Client: The surface this binder covers is mostly helical, a hydrophobic patch with polar and charged residues around it. The target is a bacterial HPt domain-containing protein, and the binder is a 68-residue minibinder.

Target sequence: MNELKYDIKKIVEFLGGGIDETIIASLIGIFVSSVNDEFPAFAEAVAADDRSAIHKIGHKLKGSSANLGFEYFRKLCEDLEQHARNDLDFDYKAAFEQLGTEKQSIEEWFDSVKADYGL

Starting binder: YTFEKRLERAAAKGESLDEAIQDMKDEYTEVIERVEAGGEDGAELAKKLTEVKDSEVKQAEEFKAKNQ

In silico complex, binder last:
């Protein structure tokens, strides 16, 4: 279906085209690994209402996801980052739960396609 | 793995493996530069992609040594 939420060809186009999909698949794998590495600390920051940590981790993951065009993931990170940066009351737990769901969606999609690229 | 078939095809056609490996490096370098330019955390992704490139180049050079 042309309505697939994730597509390596779209990410190639996002990065300007003319790129071997295998290199993009490697980059996605790096992104997924980076998110997994940061997620425990992000969860702890949300549970503790640690606005400084929420801001920093949110900013990092926003940047990483922006590089690959994972727009919904990026938007959720931006929401968490910006509210925490400005020390605003916000349902950080609900936003973080949505981010976790989106993380899982990306992981499941990537697991379904990564073997095609030798990963 | 990721470039093995490209190198096998180049070798089978009698094409320069040095050029094939340089093309591989150039393709990685372009993506690394685009990612690094994309923001603060682009630098970490670029660093890790460089490590992947170095590993792939090492395997490509080993393939070349066995086919010369």
């Amino acid at each position: 279906m042309n309505e697939l939420k994730y597509d390596i060809k779209k990410i190639v186009e996002f990065l300007g085209g003319g790129i071997d999909e295998t290199i993009i698949a490697s980059l996605i794998g790096i992104f997924v690994s980076s998110v997994n590495d940061e997620f425990p600390a992000f969860a702890e920051a949300v549970a503790a209402d640690d606005r400084s940590a929420i801001h920093k981790i949110g900013h990092k993951l926003k940047g990483s996801s922006a590089n690959l065009g994972f727009e919904y993931f990026r938007k959720l990170c931006e929401d968490l980052e910006q509210h925490a940066r400005n020390d605003l009351d916000f349902d950080y737990k609900a936003a973080f739960e949505q981010l976790g769901t989106e993380k899982q969606s990306i992981e499941e999609w990537f697991d379904s396609v990564k073997a095609d690229y030798g990963l | 793995y990721t470039f093995e078939k490209r190198l096998e095809r180049a070798a089978a056609k009698g094409e320069s493996l040095d050029e094939a490996i340089q093309d591989m490096k150039d393709e990685y370098t372009e993506v690394i530069e685009r990612v690094e330019a994309g923001g603060e955390d682009g630098a970490e992704l670029a660093k890790k992609l460089t490590e992947v490139k170095d590993s792939e180049v090492k395997q490509a050079e080993e393939f070349k040594a066995k086919n010369q």

How do they fit together?

Consultant: The binder's second and third helices cover target I19, I23, L27 and I30, while its first helix lies by target D20 and T22. Every structure and outcome here is computed, not measured.

Client: Evaluate Y1->M + L45->M against the starting design.

Consultant: It probably outperforms the start in predicted binding. In the third helix, binder L45 lies against polar target S64 and N67, whereas the flexible M45 reaches hydrophobic L27 and F31 as well as S64. Binder M1 adds a backbone hydrogen bond to target T22, where Y1 has no lasting contact. Either replacement could be responsible, and both enter the running best.

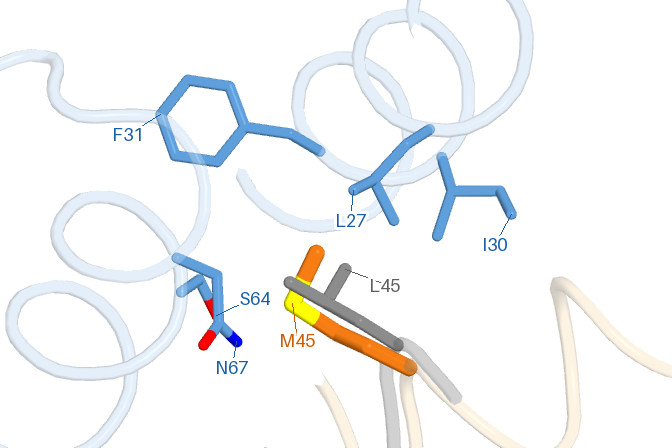
Binder L45->M is shown near target L27, F31 and S64, with the old side chain gray, the new one orange and target residues blue. In every panel, a dashed line is a polar contact in that particular model; the discussion ignores those that don't recur across predictions.

Client: Characterise the effect of M1->R + F3->L.

Consultant: Neutral: predicted binding is about the same, so neither is kept. Binder R1 lacks the bond to target T22, and L3, in the first helix, gives up the phenylalanine's contacts with target T22 and I23. Those contacts seem to contribute little.

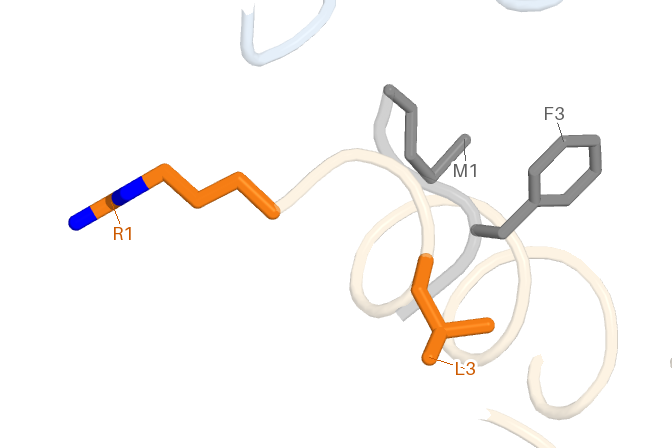
Binder M1->R + F3->L is shown with the old binder laid onto the new pose and no target residue close enough to draw.

Client: Is R6->K + V31->G a gain or a loss?

Consultant: Seemingly a loss in the predictions, and it is dropped. Binder K6 preserves the arginine's salt bridge to target D20, but G31 only grazes target I19 and I23, which valine covers from the second helix. Glycine removes hydrophobic surface and can loosen a helix, although this step cannot separate the two replacements.

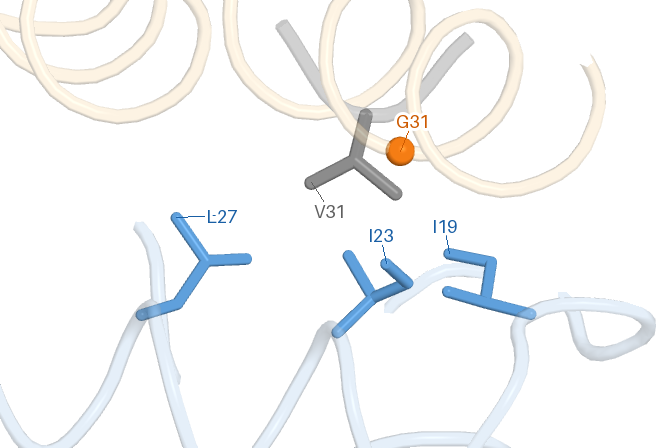
Binder V31->G is shown beside target I19, I23 and L27.

Client: Rank E44->D against the running best.

Consultant: They look equivalent in predicted binding, so E44 stays. This third-helix glutamate forms a salt bridge with target K60, which the shorter aspartate hardly reaches. Keeping a negative charge nearby may be enough.

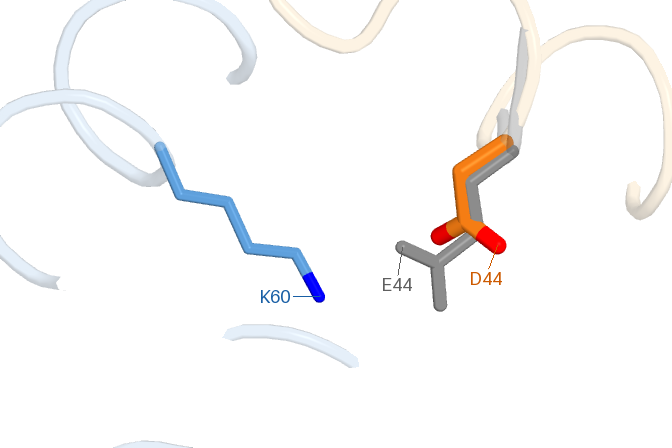
Binder E44->D is shown beside target K60.

Client: Which direction does binding move with L49->Y?

Consultant: Upward, by prediction, and Y49 joins the running best. In the third helix, leucine touches target I23 and I30, while tyrosine rests against L27 and I30. The pose shifts too: binder M1 trades its bond to target T22 for one to G118, and binder T2 meets target S26 and L119. Target D20 loses its salt bridge with binder R6 but also its like-charge encounter with binder E27. The benefit may come from the broad ring, the new seating or both.

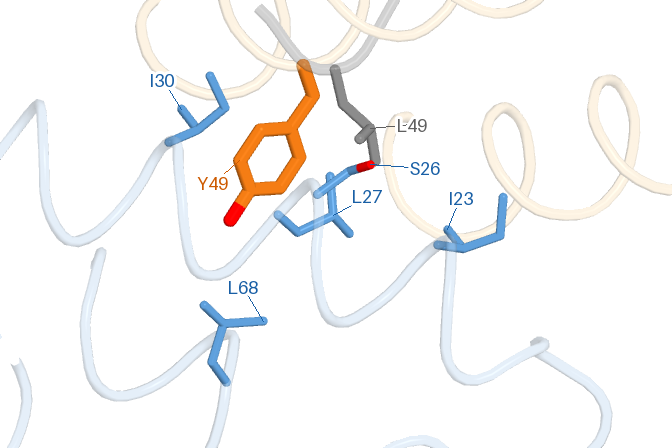
Binder L49->Y is shown among target I23, S26, L27, I30 and L68.

Client: Does T2->S improve binding?

Consultant: No, it is predicted to make binding worse, so T2 stays. At the start of the first helix, threonine nestles among target T22, S26, Y117 and L119. Serine keeps the hydrogen bond to S26 and bonds to the target backbone, but no longer sits snugly against S26 and Y117. Threonine's methyl group probably supplies useful packing.

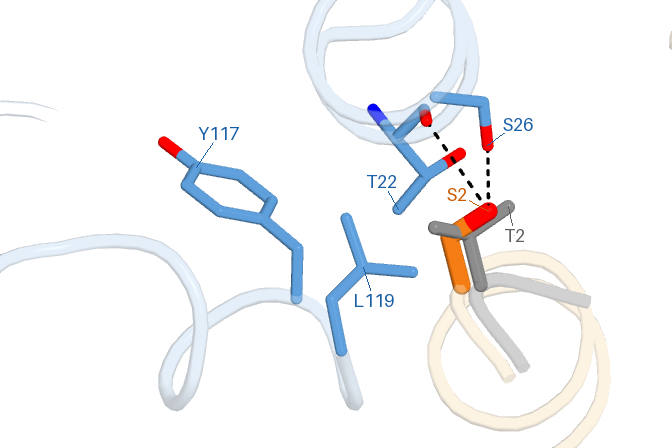
Binder T2->S is shown among target T22, S26, Y117 and L119.

Client: Evaluate E44->Q against the running best.

Consultant: It probably underperforms, going by the predictions, and is set aside. Binder Q44 avoids the like charge of target E38, but reduces the salt bridge with target K60 to a hydrogen bond. Since aspartate is tolerated in the earlier step, charge seems to matter more here than length.

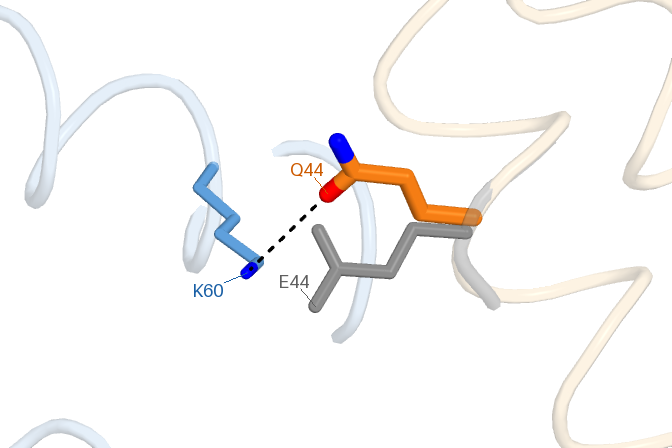
Binder E44->Q is shown beside target K60.

Client: Characterise the effect of R6->S.

Consultant: Strongly unfavourable: predicted binding suffers badly, and R6 stays. The arginine extends from the first helix to lie along target D20 and T22. With serine, the binder cannot be placed reliably, so there are no new contacts to read. The long side chain may matter even without its earlier salt bridge.

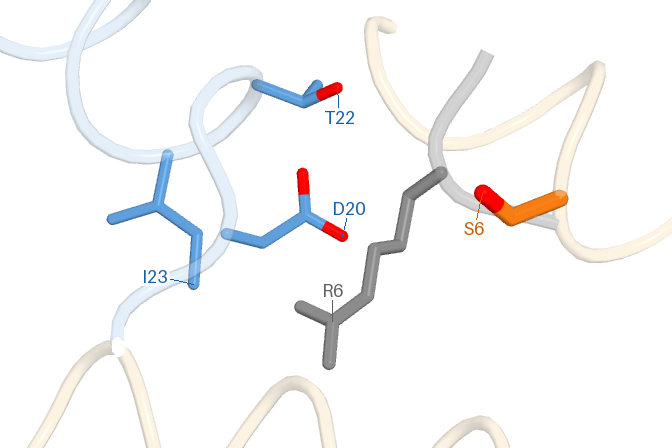
Binder R6->S is shown near target D20, T22 and I23.

Client: Is E27->S + E30->D a gain or a loss?

Consultant: Seemingly a large loss in predicted binding, so both are discarded. In the second helix, binder E27 touches target I19 and hydrogen bonds to the backbone of D20, while binder E30 just brushes I19. Shorter side chains may fall short of this target loop, but the variant's pose is uncertain and neither replacement can be singled out.

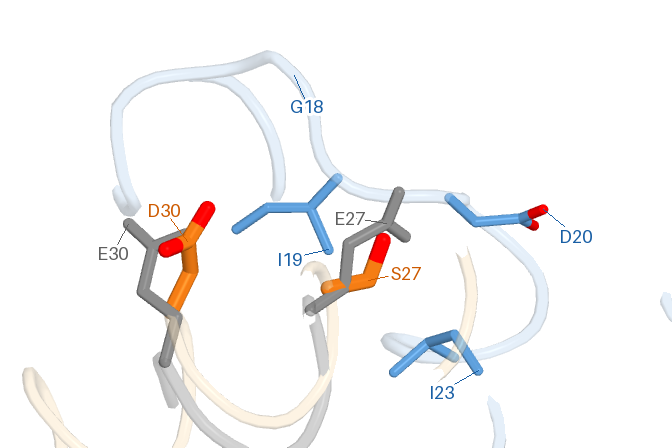
Binder E27->S + E30->D is shown near target G18, I19, D20 and I23.

Client: Rank R6->Q + E27->L against the running best.

Consultant: The running best is predicted to bind far more strongly, and it stands. Binder R6 and E27 both touch the region around target D20. Glutamine lacks arginine's charge and reach, and leucine's side chain cannot hydrogen bond. Either could matter, but no dependable pose emerges to settle it.

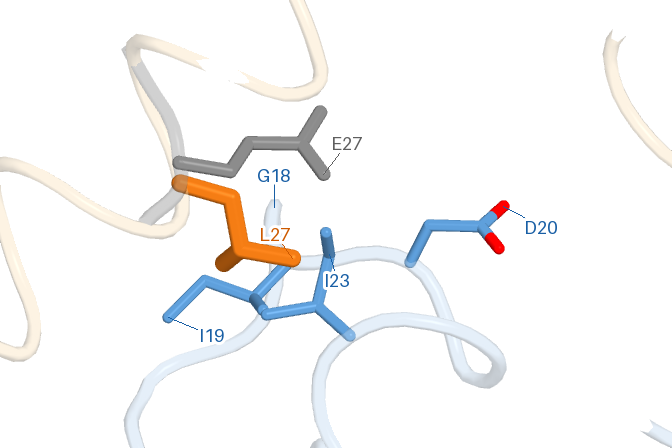
Binder E27->L is shown near target G18, I19, D20 and I23, with the variant laid onto the earlier design's pose.

Client: Which direction does binding move with Y49->V?

Consultant: Steeply downward in the predictions, so Y49 remains. Binder V49 still touches target L27 and I30, but elsewhere binder T2 stops packing against target S26, and binder Y28 against target L27. A small, branched side chain may fail to support the seating that tyrosine allows.

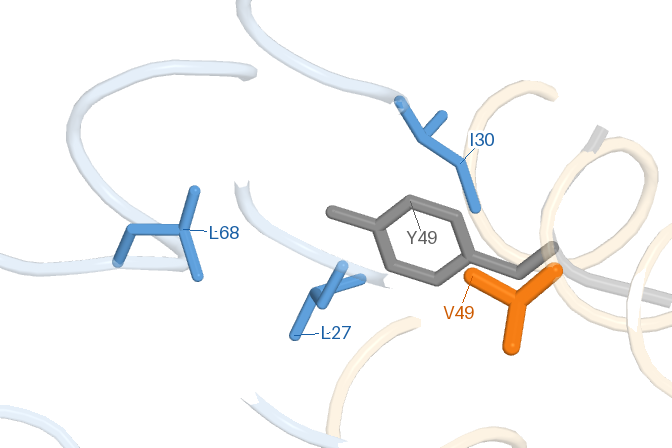
Binder Y49->V is shown near target L27, I30 and L68.

Client: Does R34->F improve binding?

Consultant: No, predicted binding is far worse, and R34 is retained. From the second helix, arginine both leans on target L15 and hydrogen bonds to its backbone. Phenylalanine keeps only the packing, and binder M1 also loses its bond to target G118. This edge of the site apparently wants a hydrogen bond donor as well as bulk.

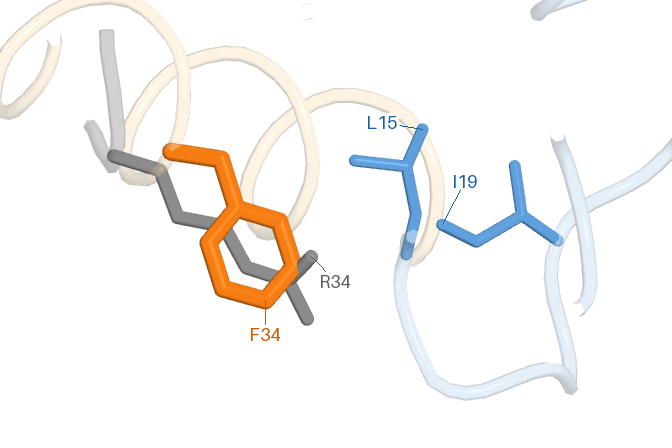
Binder R34->F is shown beside target L15 and I19.

Client: Evaluate K5->I + E27->G against the running best.

Consultant: It is expected to underperform by a wide margin, and neither is kept. In the first helix, binder K5 touches target D116 and Y117, whereas I5 touches T22 and Y117. Binder G27 loses the bond to the backbone of target D20 and scarcely meets I19, while binder R9 loses its salt bridge to D20. A poorer hold on that loop is plausible, though either replacement may contribute.

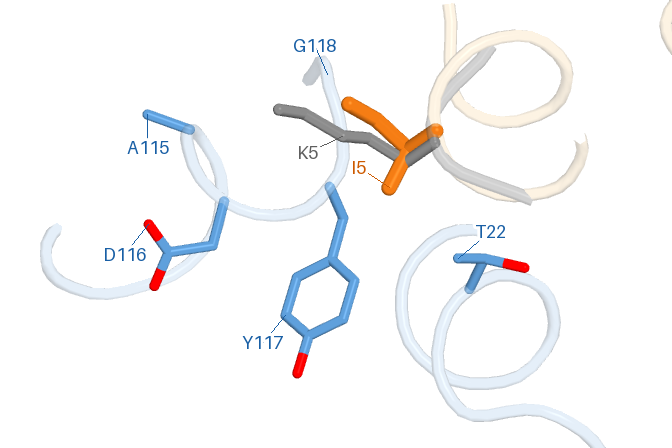
Binder K5->I is shown near target T22, D116 and Y117.

Client: Characterise the effect of E44->V + K48->R.

Consultant: Very unfavourable: modelled binding drops sharply, so the pair is dropped. Binder V44 cannot form the salt bridge to target K60. One helical turn along, binder R48 only skims target I30 and S34, where lysine lies against I30. Losing the charge at position 44 echoes the glutamine step, but each replacement's share is unknown.

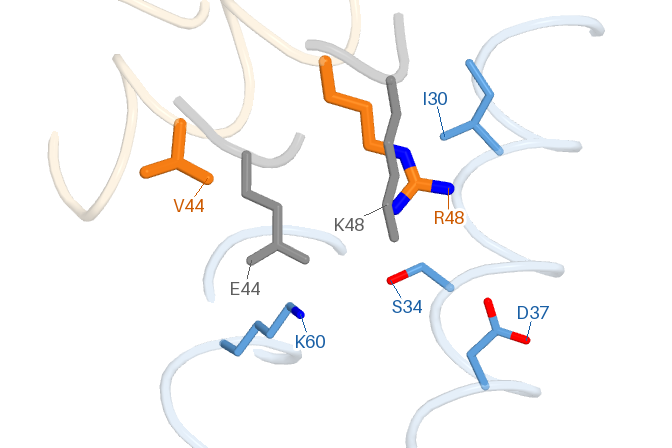
Binder E44->V + K48->R is shown near target I30, S34, D37 and K60.

Client: Is R6->N a gain or a loss?

Consultant: Seemingly a heavy loss, by prediction, and R6 stays. Arginine's contacts with target D20 and T22 give way to a pose too uncertain to interpret. As with serine, a short neutral side chain seems unable to stand in for a long, positive one.

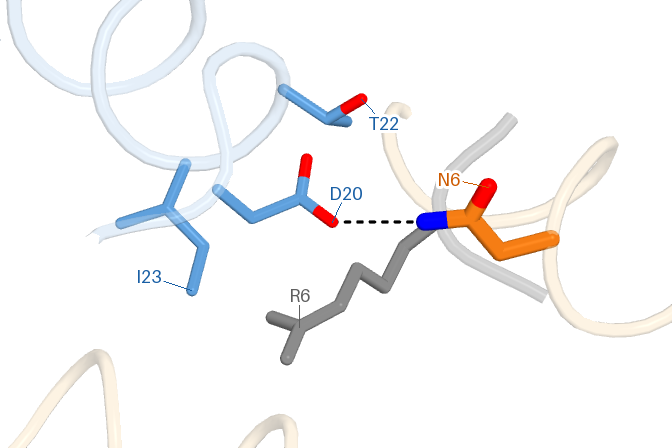
Binder R6->N is shown near target D20, T22 and I23.

Client: Rank Y49->M against the running best.

Consultant: The running best is far stronger in computed binding and keeps its place. Binder M49 touches target I23 and S26 in addition to tyrosine's partners, L27 and I30. However, binder T2 loses packing with target S26 and L119, and binder K5 with target Y117. Touching more residues locally may not make up for unsettling the first helix.

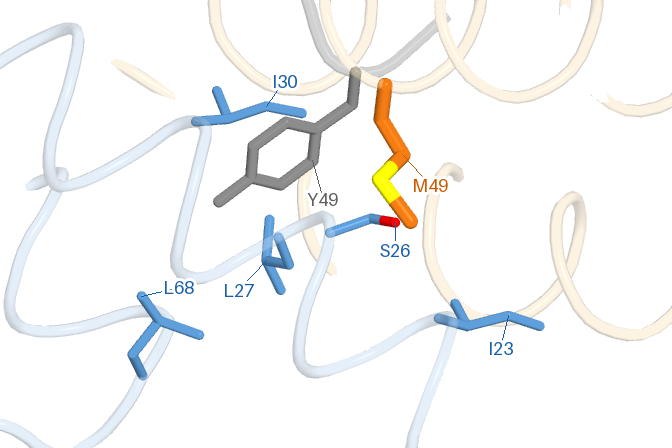
Binder Y49->M is shown among target I23, S26, L27, I30 and L68.

Client: Which direction does binding move with G42->Q?

Consultant: Sharply upward in the predictions, and Q42 enters the running best. Glycine, early in the third helix, has no persistent target contact. Glutamine lies against target G63 and hydrogen bonds to the backbone of K60 and S64 and the side chains of S64 and N67. Its amide both donates and accepts hydrogen bonds, which likely suits this polar patch. Elsewhere, binder E30 meets target I19, binder M45 meets target F31, and binder K48 gains a salt bridge to target D37.

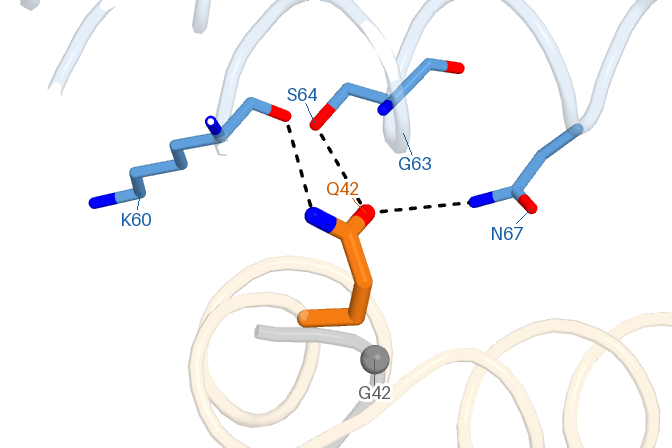
Binder G42->Q is shown among target K60, G63, S64 and N67.

Client: Does Y49->K improve binding?

Consultant: No, it is predicted to make binding much worse, so Y49 stays. Tyrosine covers target L27 and I30, while the lysine variant has no trustworthy pose. Burying a charge against those hydrophobic residues would probably be costly.

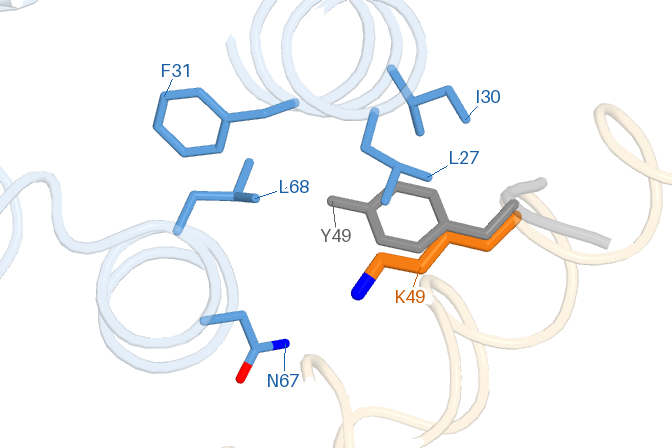
Binder Y49->K is shown near target L27, I30, F31, N67 and L68.

Client: Evaluate E27->Y against the running best.

Consultant: It probably underperforms badly in predicted binding, and E27 is kept. Binder Y27 spreads over target G18, I19, D20 and I23, bonding to the backbone of G18 instead of D20. Meanwhile, binder T2 loses its hydrogen bonds to target T22 and S26. The bulky ring may win its contacts at the first helix's expense.

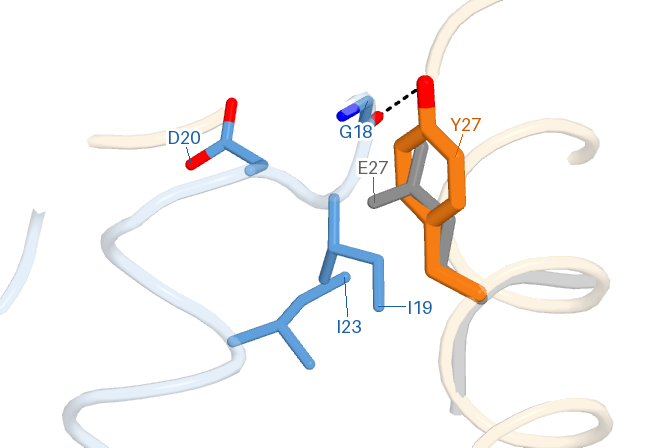
Binder E27->Y is shown near target G18, I19, D20 and I23.

Client: Which design comes out best overall?

Consultant: The one carrying Y1->M + G42->Q + L45->M + L49->Y. It is predicted to bind far better than the start, and its interface is modelled with confidence.

Final binder: MTFEKRLERAAAKGESLDEAIQDMKDEYTEVIERVEAGGEDQAEMAKKYTEVKDSEVKQAEEFKAKNQ

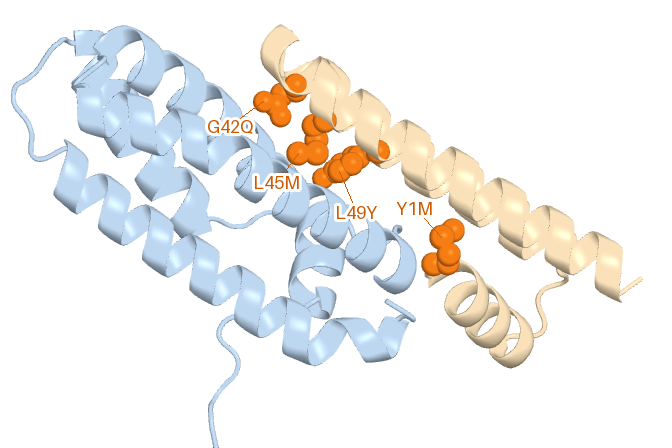
The whole final complex is shown with the target pale blue, the binder pale orange and the side chains that differ from the start as orange spheres.

Client: What does this target want from a binder?

Consultant: The predictions favour a hydrophobic centre with well-placed polar groups around it. At binder position 49, over target L27 and I30, tyrosine does better than leucine, valine, methionine or lysine. Binder Y28, V31, M45 and V52 complete that centre, although no step isolates them. Beside it, glutamine at binder position 42 brings the largest predicted gain, with hydrogen bonds around target S64 and N67.

Around the binder's rim, the predictions favour threonine at 2 for close packing by target T22 and S26, a long positive side chain at 6 by target D20, and a negative charge at 44 facing target K60. They also favour glutamate at 27 and arginine at 34, both bonding to the target backbone.

They argue against shortening position 6, neutralising 44, putting a charge at 49, or swapping the polar side chains at 27 and 34 for aromatic rings. Extra contacts at one position deserve caution whenever they coincide with a looser fit of the binder's first helix.